# Substitutions in a minibinder against a Bacteroidota fasciclin family protein

Target, a fasciclin family protein from Bacteroidota (possibly one domain of it): MKYPTILVCLFFTLCFSLSAQEITTANSPLVGASGESIVNSTANSKNHQTLLAVMRATDLEELLDQSGPFTVFAPSDRAFENLSGKSVKDLLDPKNKKELKDLLTYHIVAGYISASKILKAMCRGKGKATFTTVQGDTITATMKGIDIILTDSFGNKATIVVADSNQKNGVIHEIDSVILPGKI

Starting binder, 69 residues: SSEKAFKKLEKIFEKKEKAYEKAKKKLEKKLKKTKNKKERKKIKKLLRALKTIFIFTLILMLQDVLKKA

The predicted pose of the binder on its target:
Amino acid sequence: MKYPTILVCLFFTLCFSLSAQEITTANSPLVGASGESIVNSTANSKNHQTLLAVMRATDLEELLDQSGPFTVFAPSDRAFENLSGKSVKDLLDPKNKKELKDLLTYHIVAGYISASKILKAMCRGKGKATFTTVQGDTITATMKGIDIILTDSFGNKATIVVADSNQKNGVIHEIDSVILPGKI
Amino acid sequence: SSEKAFKKLEKIFEKKEKAYEKAKKKLEKKLKKTKNKKERKKIKKLLRALKTIFIFTLILMLQDVLKKA
């Protein structure tokens, strides 16, 4: 009891300088934790409309809505805009369905993997944690400063910008870049 | 010796996690009993702050061990 009060006071000073933005309201665990699936939370998000469209185009919406638990590393809409310079419409072309499905499932790991579990896995791996995705290839988590960095099969990096968005059937971690599997 | 530091850190993480879960459960129980919208909002803010402090504490401790390794 005593430690939460002291830690909260100390951290408020840091939070004011780092979190002047409204980080918490759109991604509150309480909004998603009791009543929303991963799909419903994605659908209600201002920043994940491309991800929702990918879930629908790959016919994985129902699986992600009704099964689990899943951990989803969710690129923001801006992260998708930076991918290869291609438009969202080109990405969603039915010709690309298999590639898109491999891409989506590369962002998904089976189970509830919270930020604290990622950090604990890094302890066991002496600074490095490896997770096998639903697609089958691995992602690697490391630290850069205070940030948790995901590294894909090509060595590309994505930063977790909002962690631990708890949902009924899993957890969502927002990332700032799309990660790519080694085999498509 | 660096392996010993990571093993010691893992044990500390477990202790911190247990303390966090205990504090979280107390606030969640209080939130369940609280009907006033203003007080519920305050408790939700405390839950977010508690989680942020917990994760940031783990990050700083891991970062410190990594710098020394």
């Amino acid at each position: 009891m005593k430690y939460p009060t002291i830690l909260v006071c100390l951290f408020f000073t840091l939070c004011f300088s780092l979190s002047a933005q409204e980080i918490t309201t759109a991604n509150s665990p309480l909004v998603g934790a009791s009543g929303e699936s991963i799909v419903n939370s994605t659908a209600n998000s201002k920043n994940h409309q491309t991800l929702l469209a990918v879930m629908r185009a790959t016919d994985l919406e129902e699986l992600l809505d009704q099964s689990g638990p899943f951990t989803v590393f969710a690129p923001s809409d801006r992260a998708f805009e930076n991918l290869s310079g291609k438009s969202v419409k080109d990405l969603l072309d039915p010709k690309n369905k298999k590639e898109l499905k491999d891409l989506l499932t590369y962002h998904i790991v089976a189970g509830y993997i919270s930020a604290s579990k990622i950090l604990k896995a890094m302890c066991r791996g002496k600074g490095k944690a490896t997770f096998t995705t639903v697609q089958g290839d691995t992602i690697t988590a490391t630290m850069k400063g205070i940030d948790i960095i995901l590294t894909d099969s090509f060595g590309n990096k994505a930063t977790i910008v909002v962690a631990d968005s708890n949902q009924k059937n899993g957890v969502i971690h927002e990332i700032d870049s799309v990660i790519l599997p080694g085999k498509i | 010796s660096s392996e010993k530091a990571f093993k010691k850190l893992e044990k500390i993480f477990e202790k911190k996690e247990k303390a966090y879960e205990k504090a979280k459960k107390k606030l969640e129980k209080k939130l369940k009993k609280t009907k006033n919208k203003k007080e519920r909002k305050k408790i939700k803010k405390l839950l977010r702050a508690l989680k942020t402090i917990f994760i940031f504490t783990l990050i700083l401790m891991l970062q410190d061990v990594l710098k020394k390794a």

The site centred on a target helix with a nonpolar patch (Ala115, Leu119, Met122, Cys123), edged by Ser116 and the basic residues Lys120 and Arg124. Nearby lay the target's Met143, on a strand, and its loop residues Lys126, Gly145, Ile146 and Asp164. The binder's first helix faced the basic side, while its second ran from target Asp164 toward Met143.

All structures and outcomes here were computed, and none was measured in an experiment. Each trial was compared with the parent sequence, meaning the best design up to that point.

## Trial 1

The substitutions p.Leu31Met and p.Arg48Tyr left predicted binding about the same. Binder position 31, in the first helix, had no lasting contact with either side chain. In the second helix, Tyr48 reached target Ser19 and Ile23, which the arginine had not, and the binder moved slightly or settled differently on the target. These contacts lay outside the main site and brought no evident benefit, so the parent sequence was kept.

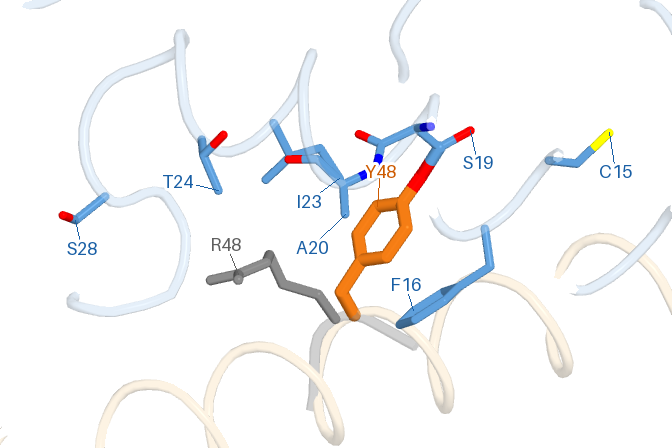
The p.Arg48Tyr substitution near target Ser19 and Ile23, with the old side chain in gray, the new one in orange and target residues in blue. The close-ups each come from a single predicted structure, whose polar contacts are dashed; the discussion ignores those that don't recur across predictions.

## Trial 2

Together, p.Lys26Leu and p.Leu58Asp were neither favored nor disfavored by the calculation. Binder Leu58 had rested against target Ser116 and Leu119, which the shorter, charged aspartate only grazed. Binder Glu3 also lost its salt bridge to target Lys126. In the altered placement, however, binder Leu26 met target Ser19 and Glu22, and binder Lys15 and Lys16 reached target Phe12. Gains may have offset losses, and neither substitution was retained.

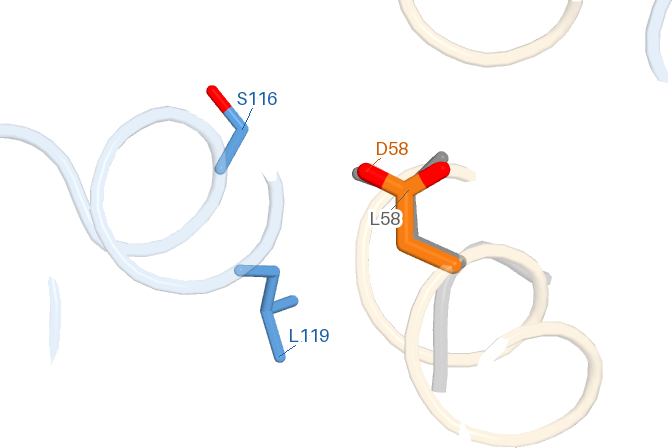
The p.Leu58Asp substitution beside target Ser116 and Leu119, with the old binder superimposed on the new pose.

## Trial 3

The pair p.Lys25Arg and p.Gln63Arg was predicted to improve binding. Binder position 25, in the first helix, stayed clear of the target. Late in the second helix, Arg63 lay against target Gly145, as the glutamine had. A longer side chain might cover this loop more fully, but the contacts offered no clear explanation, and neither change was tested alone. Both entered the parent sequence.

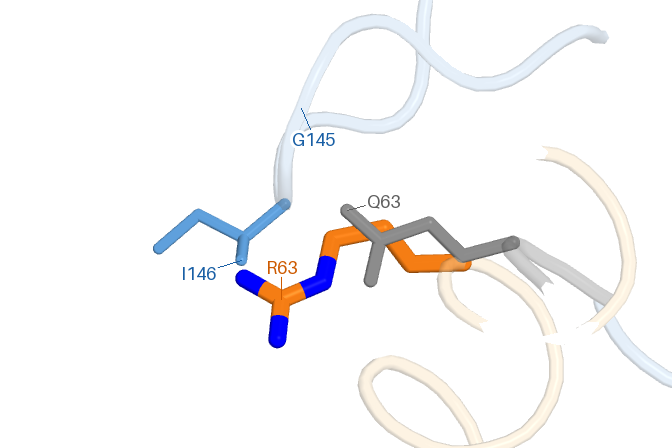
The p.Gln63Arg substitution beside target Gly145 and Ile146.

## Trial 4

With p.Leu31Ile and p.Ile55His, the binder was predicted to bind far worse. Binder position 31 remained out of contact. Binder Ile55 had sat against target Ala115 and Ser116, whereas His55 left Ala115 and formed a hydrogen bond to target Asp164. The binder moved, and its Phe6 exchanged target Cys123 for Gly127. A new hydrogen bond may have been poor compensation for nonpolar contact with the target helix. The variant was dropped.

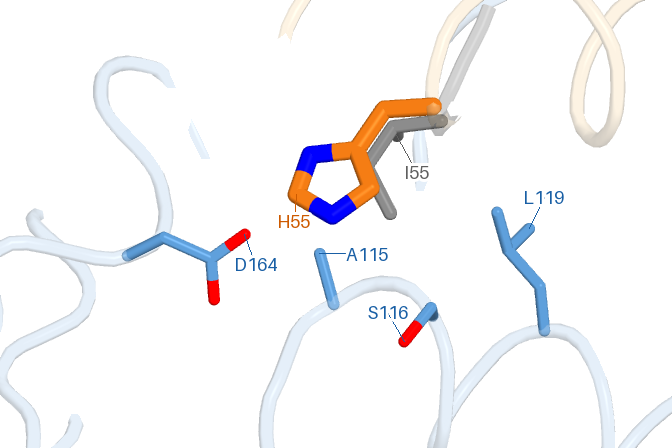
The p.Ile55His substitution among target Ala115, Ser116, Leu119 and Asp164.

## Trial 5

Combining p.Leu31Ile, p.Arg48Ala, p.Asp64Ala and p.Leu66Lys was expected to reduce affinity sharply. The variant could not be placed reliably on the target, so its contacts were unknown. In the parent sequence, Leu31 and Asp64 had no regular partner, Arg48 brushed target Ala26, and Leu66 leaned on target Met143. Putting a charge against that methionine was a plausible cause, although the four changes could not be separated. None was kept.

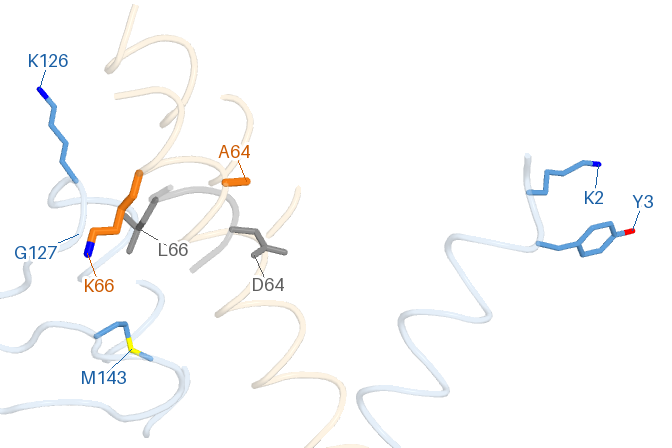
The p.Leu66Lys and p.Asp64Ala substitutions, with target Lys126, Gly127 and Met143 among the residues drawn.

## Trial 6

The calculation assessed p.Thr52Val with p.Phe54Val, and strongly disfavored the pair. Both sat in the binder's second helix, where position 52 had no consistent partner before or after. Binder Phe54 had covered target Ser116, a contact the smaller valine lost. Two β-branched valines close together may also have suited the helix poorly. The repositioned binder gained a salt bridge from its Glu10 to target Arg124, but the parent sequence stayed ahead.

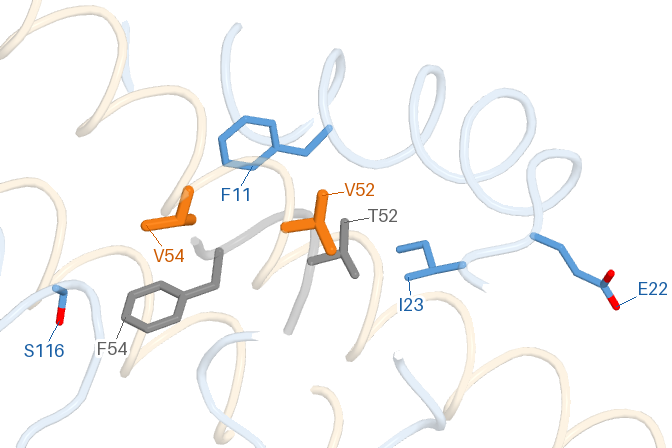
The p.Thr52Val and p.Phe54Val substitutions, shown with target Phe11, Glu22, Ile23 and Ser116.

## Trial 7

Introducing p.Glu3Leu and p.Phe6Tyr was predicted to impair binding. Binder Leu3 gave up the glutamate's salt bridge and scarcely reached target Lys126. Binder Tyr6 kept the phenylalanine's contacts with target Cys123 and Lys126 and added a hydrogen bond to the Lys126 backbone. Elsewhere, binder Glu10 paired with target Arg124, while binder Lys51 lost a hydrogen bond to the backbone of target Asp164. These mixed changes pointed to no single cause, and both substitutions were discarded.

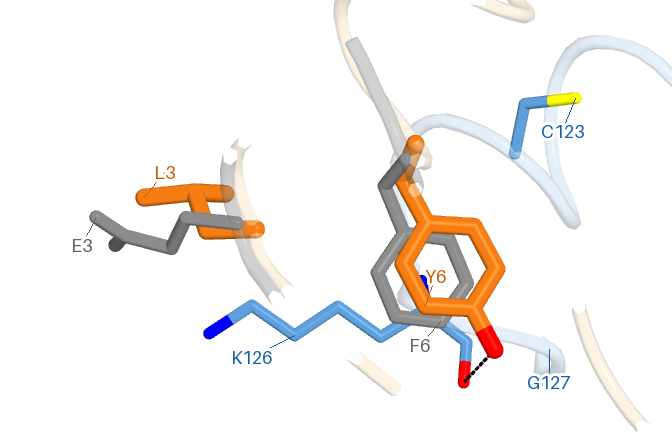
The p.Phe6Tyr and p.Glu3Leu substitutions near target Cys123, Lys126 and Gly127.

## Trial 8

A variant carrying p.Phe13Ile and p.Ile59Thr was expected to enhance affinity. Binder Ile13 kept target Leu119 and Lys120 but released Cys123, and binder Thr59 retained the isoleucine's partners, target Leu119, Met143 and Ile146. As the binder resettled, its Glu10 gained target Lys120 and Cys123 and its Phe6 gained target Gly127, while its Ile55 left target Ser116. The smaller side chains may have let the first helix seat more closely. Both were carried forward.

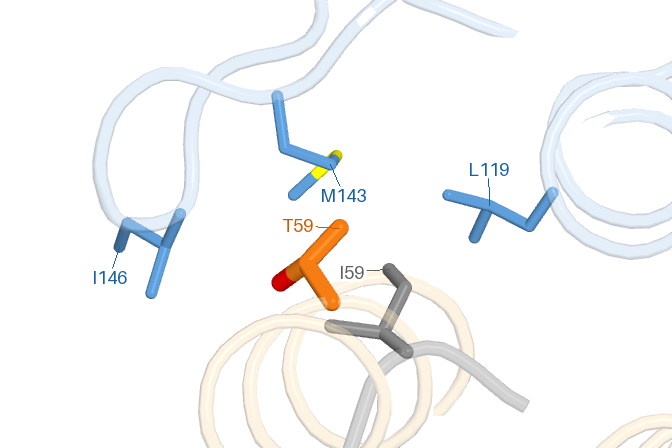
The p.Ile59Thr substitution facing target Leu119, Met143 and Ile146.

## Trial 9

The set p.Lys35Ser, p.Arg48Leu, p.Phe56Arg and p.Leu62Met was favored by the calculation. Binder position 35, in the connecting loop, and position 48 had no sustained contacts before or after. Binder Arg56 lost the phenylalanine's contact with target Ile146. In a changed placement, binder Met62 kept target Met122 and Met143 and also reached Leu119. A flexible, nonpolar methionine plausibly fitted this patch well, though its share of the gain was not isolated. All four joined the parent sequence.

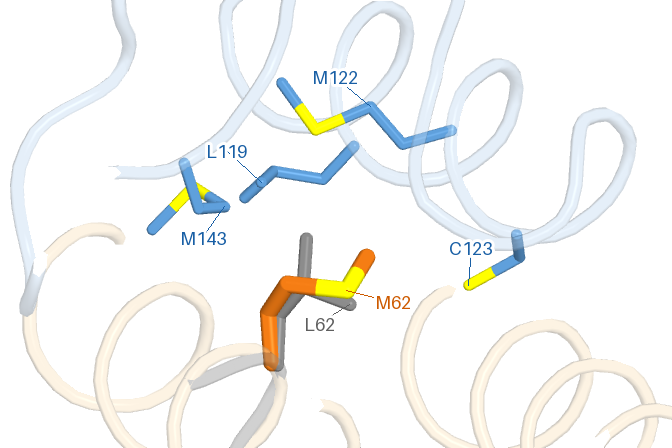
The p.Leu62Met substitution among target Leu119, Met122, Cys123 and Met143, with the old binder overlaid on the new pose.

## Trial 10

Applied together, p.Glu10Lys, p.Ile13Leu, p.Lys41Gln and p.Ile55Gln were predicted to impair binding severely. No trustworthy complex emerged. In the parent sequence, Glu10 had formed a salt bridge with target Arg124, Ile13 had touched target Leu119 and Lys120, Ile55 had met target Ala115 and Asp164, and Lys41 had been free. Charge reversal beside the basic residues and added polarity at binder position 55 were both possible causes. The set was rejected.

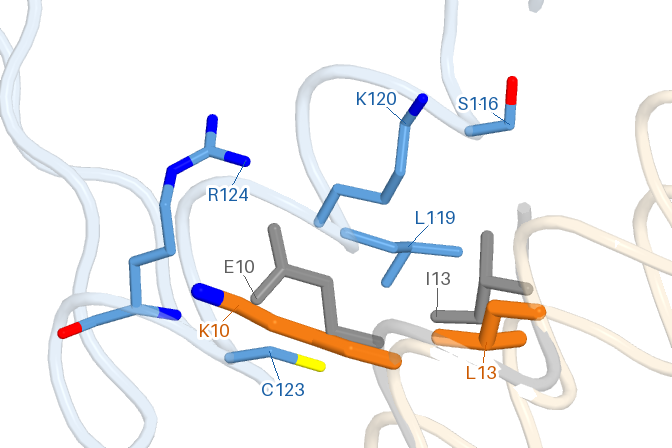
The p.Ile13Leu and p.Glu10Lys substitutions near target Leu119, Lys120 and Arg124, with the variant superimposed on the earlier design's pose.

## Trial 11

After p.Leu9Arg, p.Glu10Lys, p.Lys51Arg and p.Arg63Lys, the design was predicted to bind much worse. Its position on the target was again uncertain. Binder Leu9 had contacted target Cys123, binder Lys51 had hydrogen-bonded to the backbone of target Asp164, and binder Arg63 had lain along target Gly145 and Ile146. The changes at binder positions 51 and 63 conserved charge, whereas those at 9 and 10 added positive charge near target Lys120 and Arg124, suggesting repulsion. The parent sequence stood.

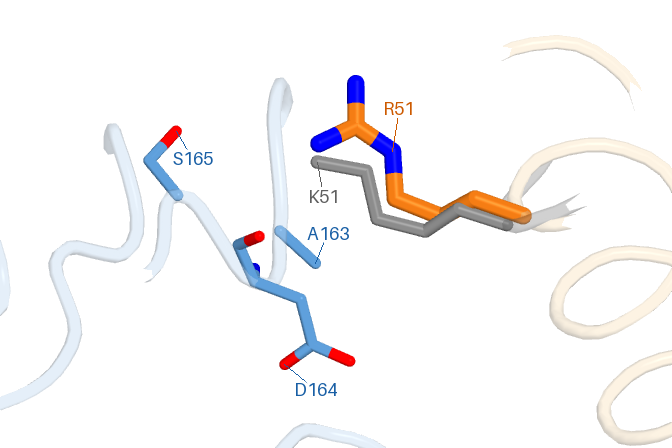
The p.Lys51Arg substitution near target Ala163, Asp164 and Ser165, with the variant placed on the earlier design's pose.

## Trial 12

For p.Glu3Ala with p.Lys15Arg, expected affinity was essentially unchanged. Binder Glu3 had still touched target Lys126, though no longer through a salt bridge, and alanine kept only a trace of that contact as the binder shifted. Binder position 15 stayed off the target. The tip of the first helix seemed to contribute little at this stage. Neither substitution was adopted.

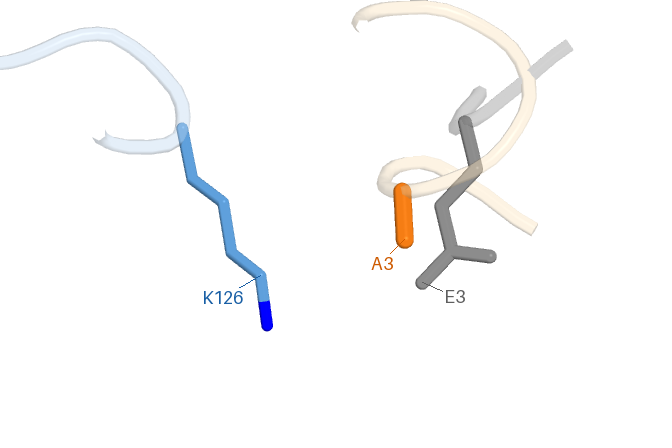
The p.Glu3Ala substitution beside target Lys126.

## Trial 13

The substitutions p.Lys51Glu and p.Met62Asp were heavily disfavored by the calculation. No dependable binding arrangement was found. Binder Lys51 had engaged target Asp164, and binder Met62 had covered target Leu119, Met122 and Met143. In the parent arrangement, one new carboxylate would have faced a like charge and the other a nonpolar patch, where shedding water is costly. Either could have accounted for the result, and both were dropped.

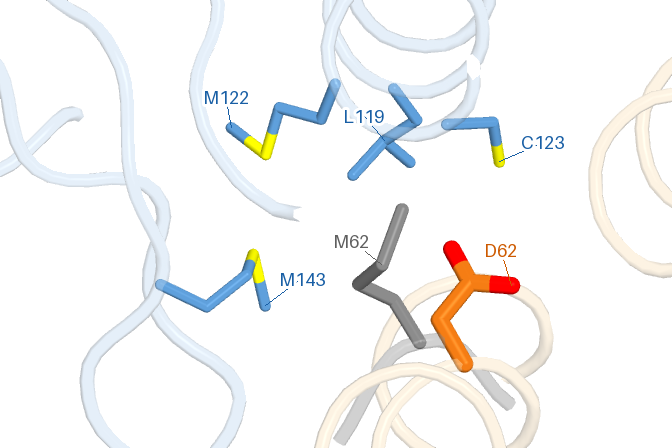
The p.Met62Asp substitution among target Leu119, Met122, Cys123 and Met143, with the variant overlaid on the earlier design's pose.

## Trial 14

Pairing p.Glu10Asn with p.Lys51Glu was expected to reduce affinity greatly. Binder Asn10 still touched target Lys120 and Cys123 but lost Arg124 and the salt bridge. Binder Glu51 lost the lysine's backbone hydrogen bond and brought a negative charge close to target Asp164, and the binder was displaced. Charge matching had probably suffered at both ends of the site. The parent sequence was retained.

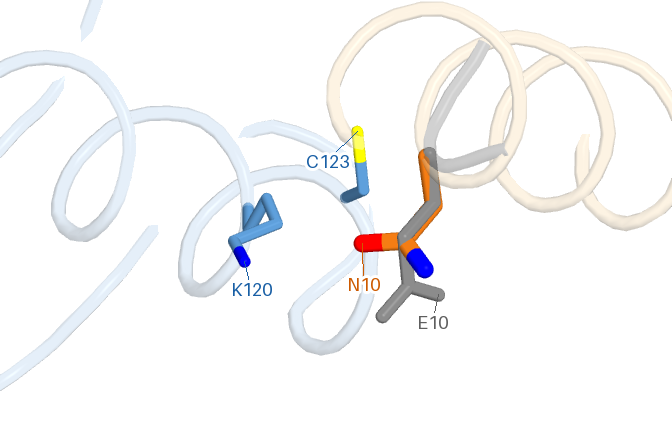
The p.Glu10Asn substitution beside target Lys120 and Cys123, with the old binder superimposed on the new pose.

## Trial 15

With p.Glu3Tyr and p.Lys37Leu, the binder was predicted to bind about as well as before. Binder Tyr3 made only marginal contact with target Lys126, less than the glutamate had, and position 37, early in the second helix, remained unengaged. The placement changed, and binder Glu17 came to rest against target Lys120. As in trial 12, binder position 3 appeared tolerant. The variant was not carried forward.

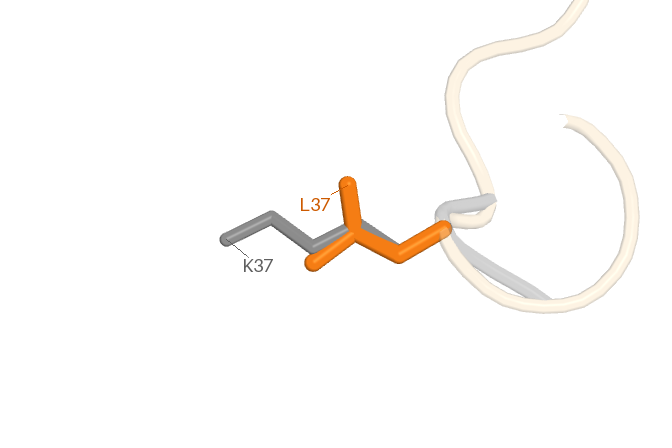
The p.Lys37Leu substitution, with the old binder overlaid on the new pose and no target residue near enough to draw.

## Trial 16

The combination of p.Glu17Thr, p.Lys37Trp, p.Lys38Met and p.Ile55Arg was predicted to impair binding substantially. Binder positions 37 and 38 stayed away from the target as the binder moved. Binder Glu17 had formed a hydrogen bond with target Ser116 and a salt bridge with target Lys120, and the short, neutral threonine lost both. Binder Arg55 left target Ala115 and Asp164 and only skimmed Ala163. Losses on both helices probably contributed, and nothing was kept.

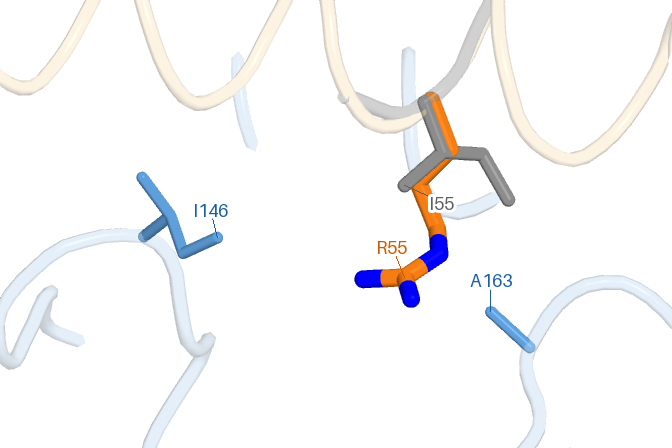
The p.Ile55Arg substitution near target Ile146 and Ala163, with the old binder placed on the new pose.

## Trial 17

Making p.Glu3Ala, p.Ala5Met, p.Glu14Asp and p.Met61Leu had no appreciable effect on predicted binding. Binder positions 5 and 61 had no regular partners, and Ala3 again loosened the contact with target Lys126. Binder Asp14 formed a salt bridge with target Lys120, which the glutamate had hardly reached, but the binder shifted and its Glu17 lost close contact with target Ser116. The exchange may have been roughly even. The parent sequence remained in place.

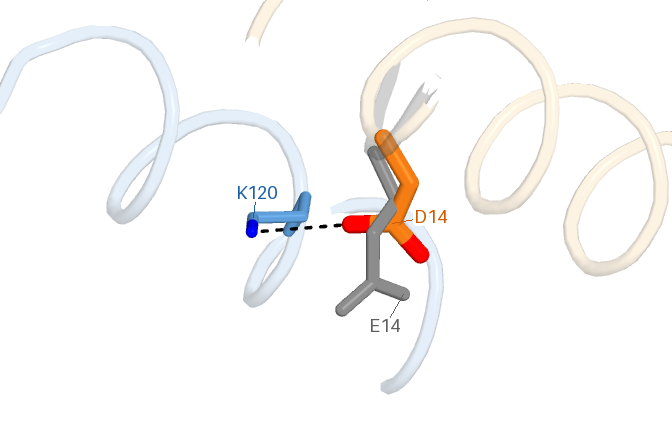
The p.Glu14Asp substitution beside target Lys120.

## Trial 18

The variant with p.Leu9Lys and p.Arg63Tyr was predicted to bind far worse. Binder Lys9 largely lost the leucine's contact with target Cys123, while binder Tyr63 kept the arginine's partners, target Gly145 and Ile146. The binder moved, its Met62 gaining target Cys123 and its Ile55 losing target Ala115. As in trial 11, a positive charge at binder position 9 may have suited this nonpolar spot poorly, although both trials also replaced Arg63. The variant was set aside.

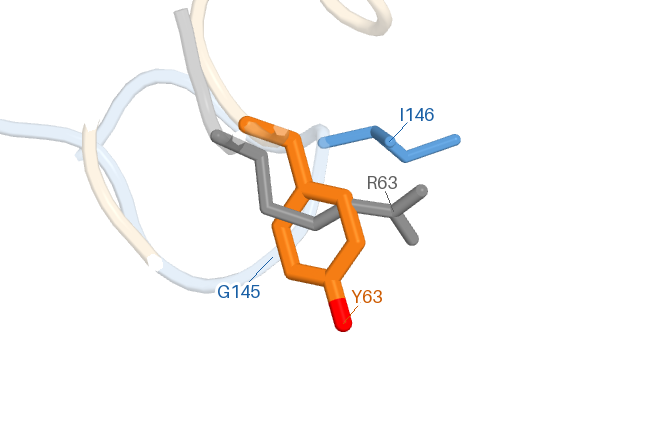
The p.Arg63Tyr substitution beside target Gly145 and Ile146.

## The best design and what the target favored

The best design came from trial 9 and carried p.Phe13Ile, p.Lys25Arg, p.Lys35Ser, p.Arg48Leu, p.Phe56Arg, p.Ile59Thr, p.Leu62Met and p.Gln63Arg. It was predicted to bind far better than the starting binder, with a confidently modelled interface.

Final binder: SSEKAFKKLEKIIEKKEKAYEKAKRKLEKKLKKTSNKKERKKIKKLLLALKTIFIRTLTLMMRDVLKKA

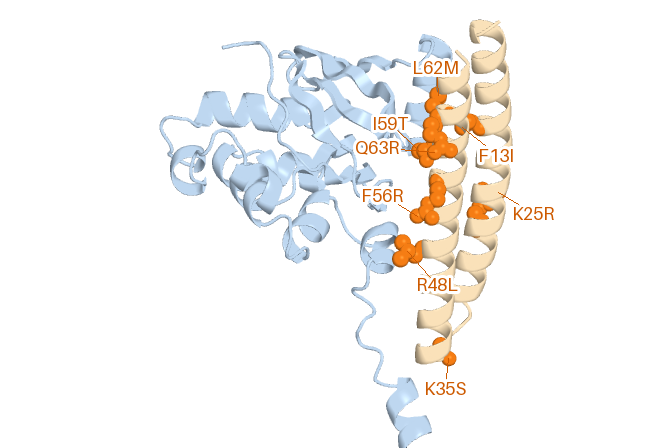
The final complex, with the target in pale blue, the binder in pale orange and side chains that differ from the start as orange spheres.

Because substitutions always came in groups, preferences at single positions remained inferences. The predictions favored mostly nonpolar cover over the centre of the site. Binder Phe6 and Leu9 met target Cys123, Ile13 and Leu58 met target Leu119, Phe54 met target Ser116, and Ile55 met target Ala115. Binder Thr59, Met62 and Leu66 gathered around target Met143, with Leu60 and Arg63 along target Ile146. Larger was not always better, since the smaller Ile13 and Thr59 were favored together.

At the rim, the predictions favored complementary charges: acidic binder residues at 10 and 17 for target Arg124 and Lys120, and lysine at binder position 51 for target Asp164. Binder position 3 tolerated alanine or tyrosine in the later designs, and extra contacts outside the site brought no net gain.

The calculation disfavored variants that removed or reversed those rim charges, shrank binder Phe54, placed polar or charged side chains at binder position 55, or put charges at binder positions 9, 62 or 66. Overall, it favored a well-fitted nonpolar centre held between matching charges.